User: The target is an antibiotic biosynthesis monooxygenase from bacteria.
Target sequence: MTVRVVAHLRAQEGKGAVLGEALKGLIEPTRAEPGNISYELLASLDDDRDFTFVEEYQDSEALDAHMQTPHVAAAMAAMPELVDGGLDLRTYRQVG
Starting nanobody, numbered straight along the chain rather than by an antibody scheme: EVQLVESGGGLVQAGGSLRLSCAASGSISSILFMGWYRQAPGKQRVVVASITSNDDTDYSNSVKGRFTISRDNAKNTVYLQMNSLKPEDTAVYYCWLIDSDFRFYWGQGTQVTVSS
Every structure and outcome discussed here is a computer prediction; nothing has been measured.
Take a candidate with F33L in CDR1 plus W96F and I98L in CDR3. In the baseline, Phe33 rests on the target's Ala73 and Met76, Trp96 on its Ala77 and Pro80, and Ile98 on its Met76. What is the predicted consequence for target engagement?

Reply: Probably weaker engagement, so the baseline stays as it is. The model finds no dependable placement for the new side chains, so their contacts can't be read. Two of the three mutations trade an aromatic ring for a smaller one or for none, which may cost contact area, but the trio can't be separated.

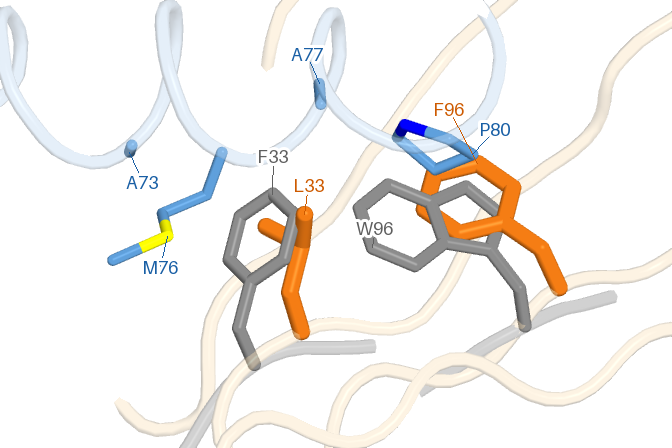
Close-up of F33L and W96F near the target's Ala73, Met76, Ala77 and Pro80, with the old side chains gray, the new ones orange and the target's residues blue. These views use one predicted model apiece and draw its polar contacts as dashes; the text goes by what most predictions agree on, which may be fewer bonds.

User: Next, F104L alone, in CDR3. Phe104 lies against the target's Met79, Pro80, Val83, Gly85, Gly86 and Leu87. How does the mutation change predicted affinity?

Reply: It probably lowers it, and the baseline is kept. The predicted pose is too uncertain to show what Leu104 touches. Since this is a single mutation, the loss belongs to it: leucine is still hydrophobic, but it lacks the flat ring, which probably matters where one residue meets six.

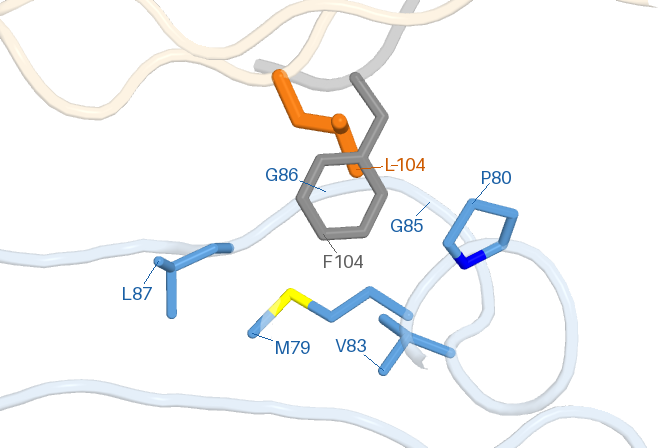
F104L beside the target's Met79, Pro80, Val83, Gly85, Gly86 and Leu87.

User: Now a candidate with N54L in CDR2 and F102L and F104W in CDR3. Asn54 sits against the target's Gln68. Phe102 covers Met67, Met76, Leu87 and Leu89, and Phe104 has the six neighbors just described. Is this set predicted to be harmful or helpful to the complex?

Reply: Harmful, by the prediction, and the baseline doesn't move. Again the interface isn't modelled with enough confidence to list new contacts. The set changes both large CDR3 rings at once, one to a smaller side chain and one to a bulkier one, so a poorer fit there is a fair suspicion. How much each mutation contributes is unknown.

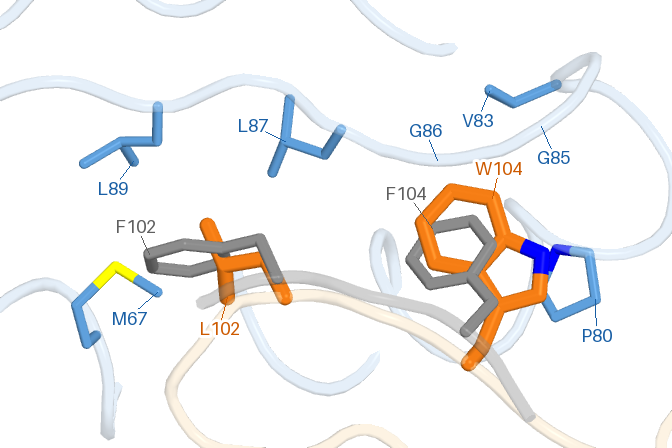
F104W and F102L, with the target's Met67, Pro80, Val83, Gly85, Gly86, Leu87 and Leu89.

User: What about L32D in CDR1 with F104N in CDR3? Leu32 has no steady contact with the target, while Phe104 holds its usual place against the Met79 to Leu87 stretch. Does the pair strengthen the predicted hold on the target?

Reply: No, predicted binding gets much weaker, and the baseline remains. No reliable contacts can be given for Asp32 or Asn104. Asparagine is small and polar, so it is probably a poor substitute for a ring among mostly nonpolar neighbors. L32D may add to the damage, but nothing here isolates it.

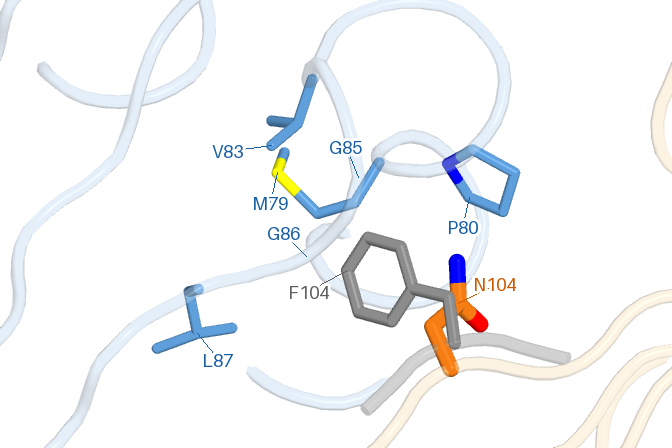
F104N laid onto the earlier design's pose, near the target's Met79, Pro80, Val83, Gly85, Gly86 and Leu87.

User: Consider L32Q in CDR1, N54Y in CDR2 and F102G in CDR3. Leu32 is still without a steady contact, Asn54 lies on the target's Gln68, and Phe102 covers Met67, Met76, Leu87 and Leu89. Is this candidate predicted to be less effective at binding?

Reply: Yes, less effective, and the baseline holds. The model commits to no clear arrangement for the new residues. Glycine has no side chain, so F102G gives up everything the ring could cover, a likely part of the loss. The shares of L32Q and N54Y stay open.

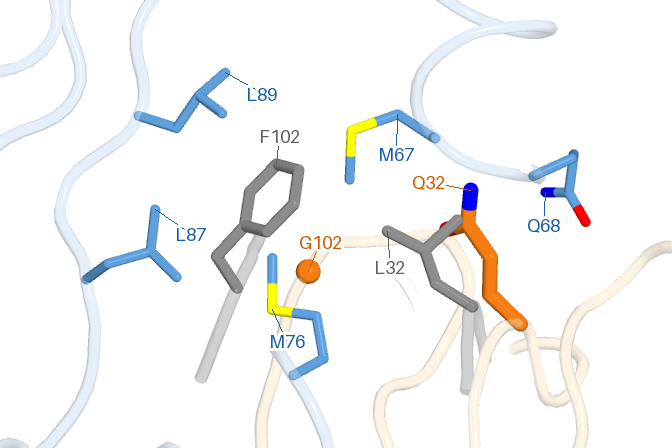
F102G and L32Q laid onto the earlier design's pose, with the target's Met67, Gln68, Met76, Leu87 and Leu89.

User: Now F33I in CDR1 with S53D in CDR2. Phe33 touches the target's Ala73 and Met76, and Ser53 hydrogen-bonds to its Gln68. What is the predicted consequence for engagement?

Reply: Probably no real change, so the baseline is retained. Here the contacts can be read. Ile33 keeps Ala73 but loses Met76, and Asp53 only grazes Gln68. Elsewhere, the binder's Ile98 gains the target's Pro80 while Phe104 loses Leu87. These shifts may roughly offset one another, though the contacts don't prove it.

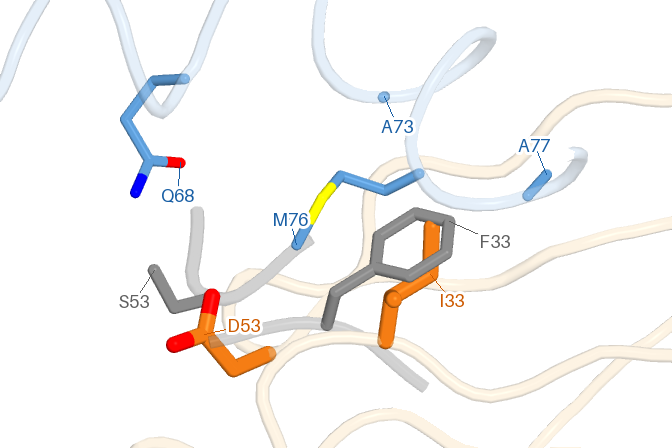
F33I and S53D near the target's Gln68, Ala73, Met76 and Ala77.

User: D58L, on its own, is in CDR2. Asp58 makes no steady contact with the target. How does the mutation change predicted affinity?

Reply: It probably raises it, and this candidate becomes the baseline. Leu58 now lies against the target's Ala73 and Ala74. A charged side chain that was doing nothing visible gives way to a hydrophobic one beside two small nonpolar residues, which is the likely source of the gain.

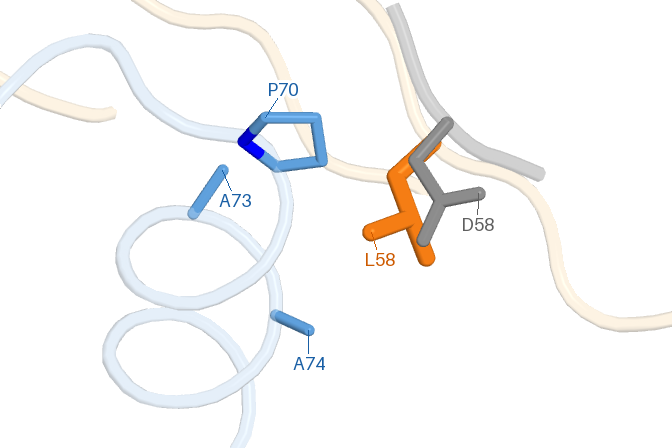
D58L beside the target's Pro70, Ala73 and Ala74.

User: On that new baseline, take D56G in CDR2 with F102Q in CDR3. Asp56 has only marginal contact with the target's Gln68. Phe102 covers Met67, Met76, Leu87 and Leu89, and its backbone hydrogen-bonds with the backbone of Leu87. Harmful or helpful, as predicted?

Reply: Harmful, and by a wide margin, so the D58L design remains the baseline. The new contacts are too uncertain to describe. Glutamine puts a polar group where a ring had met mostly hydrophobic residues, which probably hurts. Because D56G came along, the loss can't be pinned on F102Q alone.

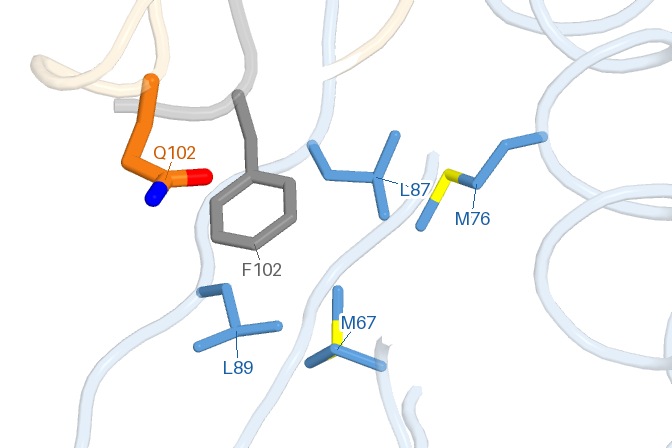
F102Q laid onto the earlier design's pose, with the target's Met67, Met76, Leu87 and Leu89.

User: Next come N54D and D56E in CDR2 with F104L in CDR3. Asn54 hydrogen-bonds to the target's Gln68 and lies against it, and Asp56 barely reaches the same residue. Phe104 keeps its six neighbors, plus a backbone-to-backbone hydrogen bond with Gly85. Does this set strengthen the predicted hold?

Reply: No, predicted binding becomes far weaker, and the baseline is unchanged. The model offers no firm pose for any of the three. F104L was already unfavorable by itself on the starting design, so it probably contributes here. Whether the CDR2 mutations deepen the loss can't be settled from this candidate.

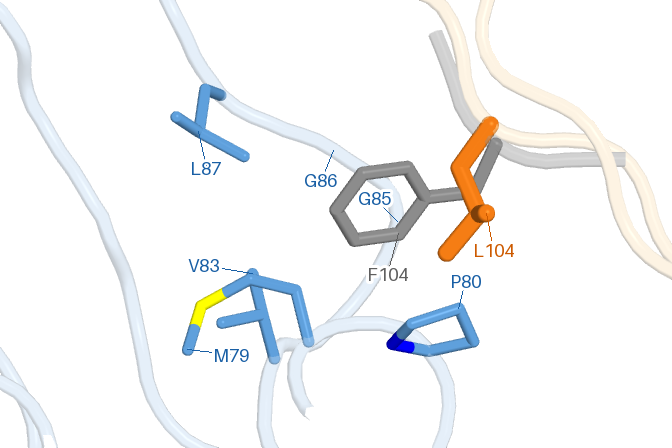
F104L laid onto the earlier design's pose, near the target's Met79, Pro80, Val83, Gly85, Gly86 and Leu87.

User: Now S53A and L58G in CDR2 with F102P in CDR3. Ser53 now only brushes the target's Gln68, Leu58 covers Ala73 and Ala74, and Phe102 has its four side-chain neighbors and the backbone hydrogen bond with Leu87. Is the candidate predicted to be less effective?

Reply: Yes, far less effective, and the baseline survives. The replacements have no trustworthy modelled contacts. L58G removes the hydrophobic side chain that came with the earlier gain, and proline lacks both a ring like phenylalanine's and a backbone N–H. Either could plausibly hurt, but the three mutations remain entangled.

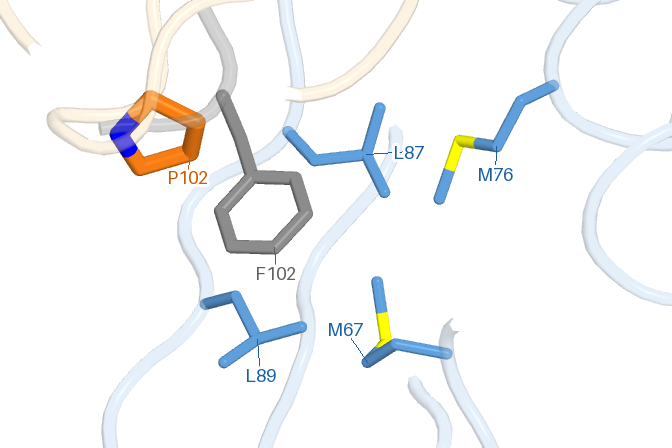
F102P laid onto the earlier design's pose, beside the target's Met67, Met76, Leu87 and Leu89.

User: N54T is a single CDR2 mutation. Asn54 both hydrogen-bonds to the target's Gln68 and rests on it. What is the predicted consequence for engagement?

Reply: Probably no change in engagement, so the baseline is kept. Thr54 retains the hydrogen bond to Gln68 but loses the broader contact. That extra contact seems to be worth little in the prediction.

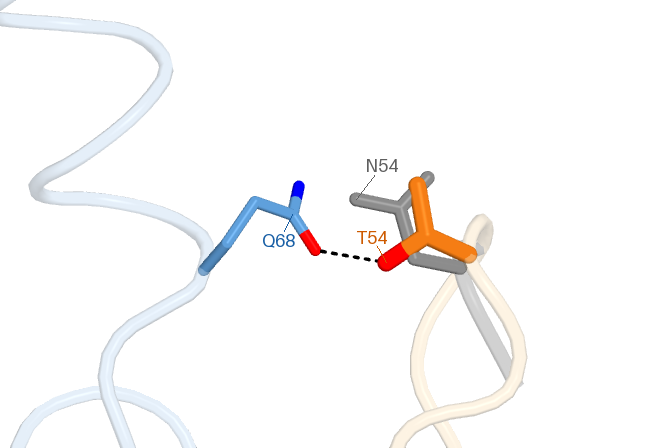
N54T beside the target's Gln68.

User: Take T52S in CDR2 with F104L in CDR3. Thr52 makes slight contact with the target's Gln68 and Ala73, while Phe104 has its full set of neighbors and the backbone link to Gly85. How does the pair change predicted affinity?

Reply: It probably lowers it, leaving the baseline in place. The modelled interface is again too unsure to read. F104L is unfavorable without any partner, so it may account for the result. T52S is a small change whose own effect stays unknown.

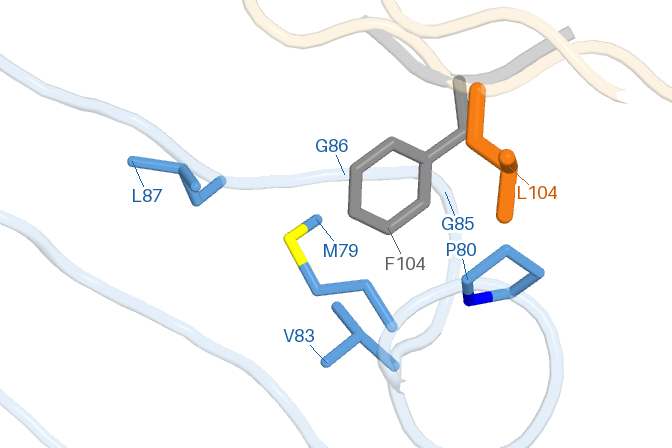
F104L near the target's Met79, Pro80, Val83, Gly85, Gly86 and Leu87.

User: And F104W alone? Phe104 still meets the target's Met79, Pro80, Val83, Gly85, Gly86 and Leu87 and shares the backbone hydrogen bond with Gly85. Harmful or helpful, by the prediction?

Reply: Harmful, so the baseline stands. This time the pose is readable: Trp104 keeps Met79, Pro80, Val83, Gly86 and Leu87, but loses Gly85 along with the backbone hydrogen bond. Tryptophan is aromatic too, so its larger size is the likelier problem.

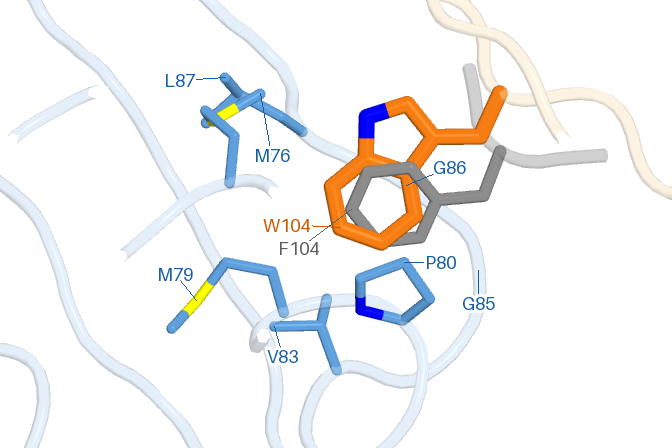
F104W with the target's Met76, Met79, Pro80, Val83, Gly85, Gly86 and Leu87.

User: D56L is another single CDR2 mutation. Asp56 has only a faint contact with the target's Gln68. Does it strengthen the predicted hold on the target?

Reply: Yes, by a large margin, and this candidate is the new baseline. Leu56 now sits against the target's Pro70. Swapping a charge for a hydrophobic side chain probably suits that nonpolar neighbor, although one new contact looks modest beside so large a predicted gain.

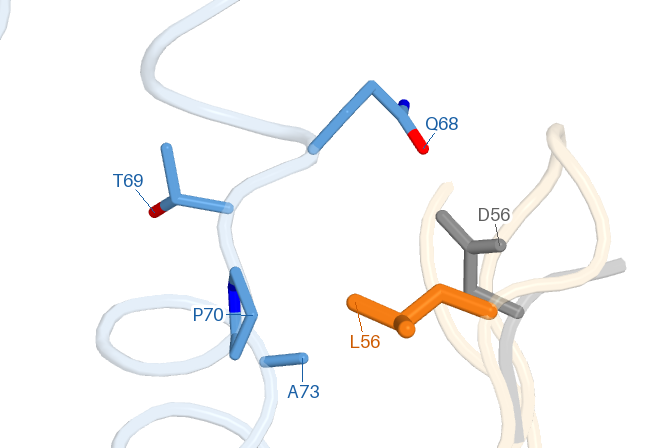
D56L near the target's Gln68, Thr69, Pro70 and Ala73.

User: With D56L carried forward, consider F33Y in CDR1 and D99L in CDR3. Phe33 touches the target's Ala73 and Met76, and Asp99 has no steady contact. Is this candidate predicted to be less effective?

Reply: No, more effective, and it becomes the baseline. Tyr33 keeps both neighbors and adds a side-chain hydrogen bond to the backbone of Met67. Leu99 still touches nothing steadily, but the binder's Arg103 now hydrogen-bonds to the backbone of Gly85 and lies against Gly85 and Gly86. Tyrosine's added hydroxyl probably helps, but the two mutations can't be credited separately.

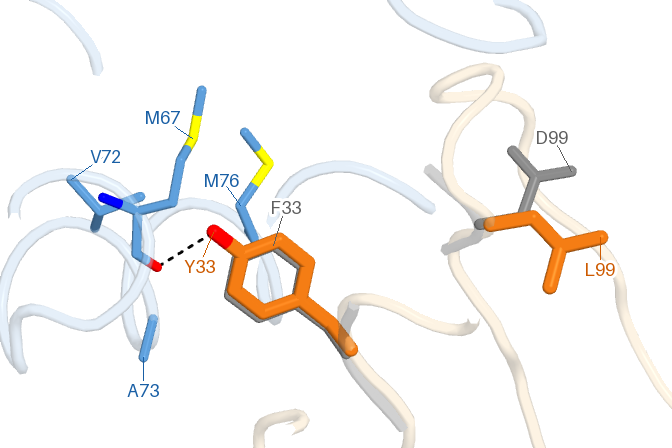
F33Y and D99L, with the target's Met67, Val72, Ala73 and Met76.

User: Now L32R alone, in CDR1, where Leu32 has no steady contact with the target. What is the predicted consequence for engagement?

Reply: Probably no change in engagement, and the baseline stays. Arg32 finds no steady partner either. The one visible difference is that Arg103 no longer touches the target's Gly86, which apparently matters little.

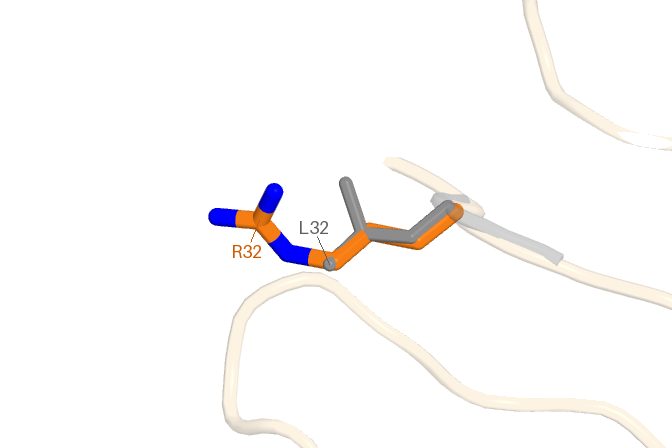
L32R, with no target residue close enough to be drawn.

User: Next, M34E in CDR1, N54G in CDR2 and R103Q in CDR3. Met34 makes no steady contact. Asn54 lies on the target's Gln68 and hydrogen-bonds to it through its own backbone. Arg103 hydrogen-bonds to the backbone of Gly85 and touches Gly85 and Gly86. How does the set change predicted affinity?

Reply: It probably raises it, so all three mutations enter the baseline. Gly54 keeps the backbone hydrogen bond to Gln68, which needs no side chain. Gln103 trades its predecessor's contacts for a side-chain hydrogen bond to the backbone of Leu87, and the binder's Tyr37 gains one to the backbone of Ala78. Glu34 touches nothing steadily. The contacts don't show which mutation drives the gain.

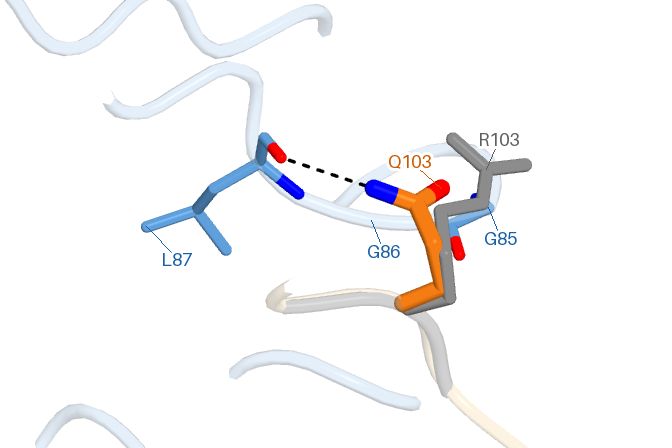
R103Q near the target's Gly85, Gly86 and Leu87.

User: On this baseline, try Y33W in CDR1 with I98L and F102N in CDR3. Tyr33 hydrogen-bonds to the backbone of Met67 and touches Met76, and Ile98 also rests on Met76. Phe102 covers Met67, Leu87 and Leu89 and keeps its backbone hydrogen bond with Leu87. Harmful or helpful, as predicted?

Reply: Harmful, and severely so, which leaves the baseline alone. No new contact can be assigned with confidence. F102N puts a small polar side chain in place of a ring among hydrophobic residues, a probable contributor. Y33W also removes tyrosine's hydroxyl, but the individual costs can't be told apart.

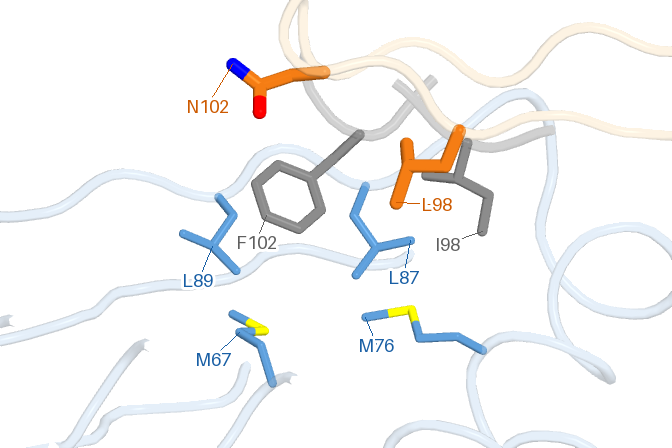
F102N and I98L laid onto the earlier design's pose, with the target's Met67, Met76, Leu87 and Leu89.

User: Finally, F104L by itself on the current baseline, where Phe104 still has its six neighbors and the backbone hydrogen bond with Gly85. Does it strengthen the predicted hold?

Reply: No, predicted binding gets weaker, and the baseline is kept. Leu104 retains the backbone hydrogen bond, but its side chain touches only Pro80. The binder's Arg45 also loses its salt bridge with the target's Glu81, and Val47 loses Ala77. The smaller, ringless side chain probably can't cover the same surface.

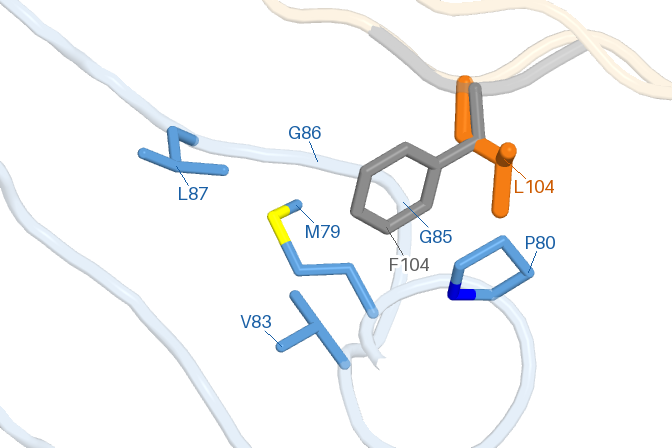
F104L beside the target's Met79, Pro80, Val83, Gly85, Gly86 and Leu87.

User: Which design comes out best, then?

Reply: The baseline that carries F33Y, M34E, N54G, D56L, D58L, D99L and R103Q. It is predicted to bind far better than the starting nanobody.
Best design: EVQLVESGGGLVQAGGSLRLSCAASGSISSILYEGWYRQAPGKQRVVVASITSGDLTLYSNSVKGRFTISRDNAKNTVYLQMNSLKPEDTAVYYCWLILSDFQFYWGQGTQVTVSS

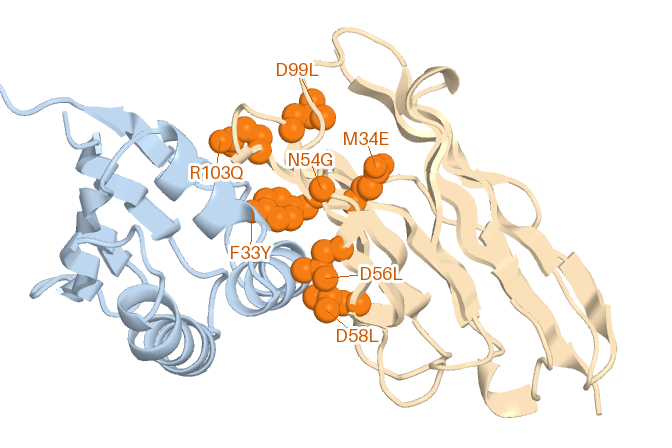
The whole complex, with the target pale blue, the binder pale orange and the side chains that differ from the start shown as orange spheres.

User: What does this target want from a binder?

Reply: The predictions favor a mostly hydrophobic surface with a few well-placed polar contacts. Position 104 is the clearest anchor: phenylalanine covers the target from Met79 to Leu87, and both leucine and tryptophan weaken predicted binding when tried alone. Keep that ring, neither trimmed nor enlarged.

Position 102 also seems to want phenylalanine, against Met67, Leu87 and Leu89. Leucine, glycine, glutamine, proline and asparagine all appear in losing candidates, though always with other mutations, so the case is strong but indirect. Trp96 and Ile98 cover Ala77, Pro80 and Met76. Their replacements also lose only in company, so keeping them is the cautious choice.

In CDR2, positions 56 and 58 favor leucine over aspartate, facing Pro70 and the Ala73–Ala74 pair. Each gain comes from a single mutation, which makes this the best-supported lesson about improvement: look for charged residues at the rim that do little, and try hydrophobic ones where the target is nonpolar.

Position 33 appears to suit tyrosine, which can touch Met76 and hydrogen-bond to the backbone of Met67, but its benefit was never separated from D99L. Around Gln68, position 54 is tolerant: threonine changes little, and glycine sits in an improved candidate. Glutamine at 103 is promising on the same shared evidence. In the framework, Arg45 is worth keeping for its salt bridge with Glu81.

What to avoid, on these predictions, is disturbing the CDR3 rings, above all Phe104, or expecting much from position 32, where arginine alone makes no real difference.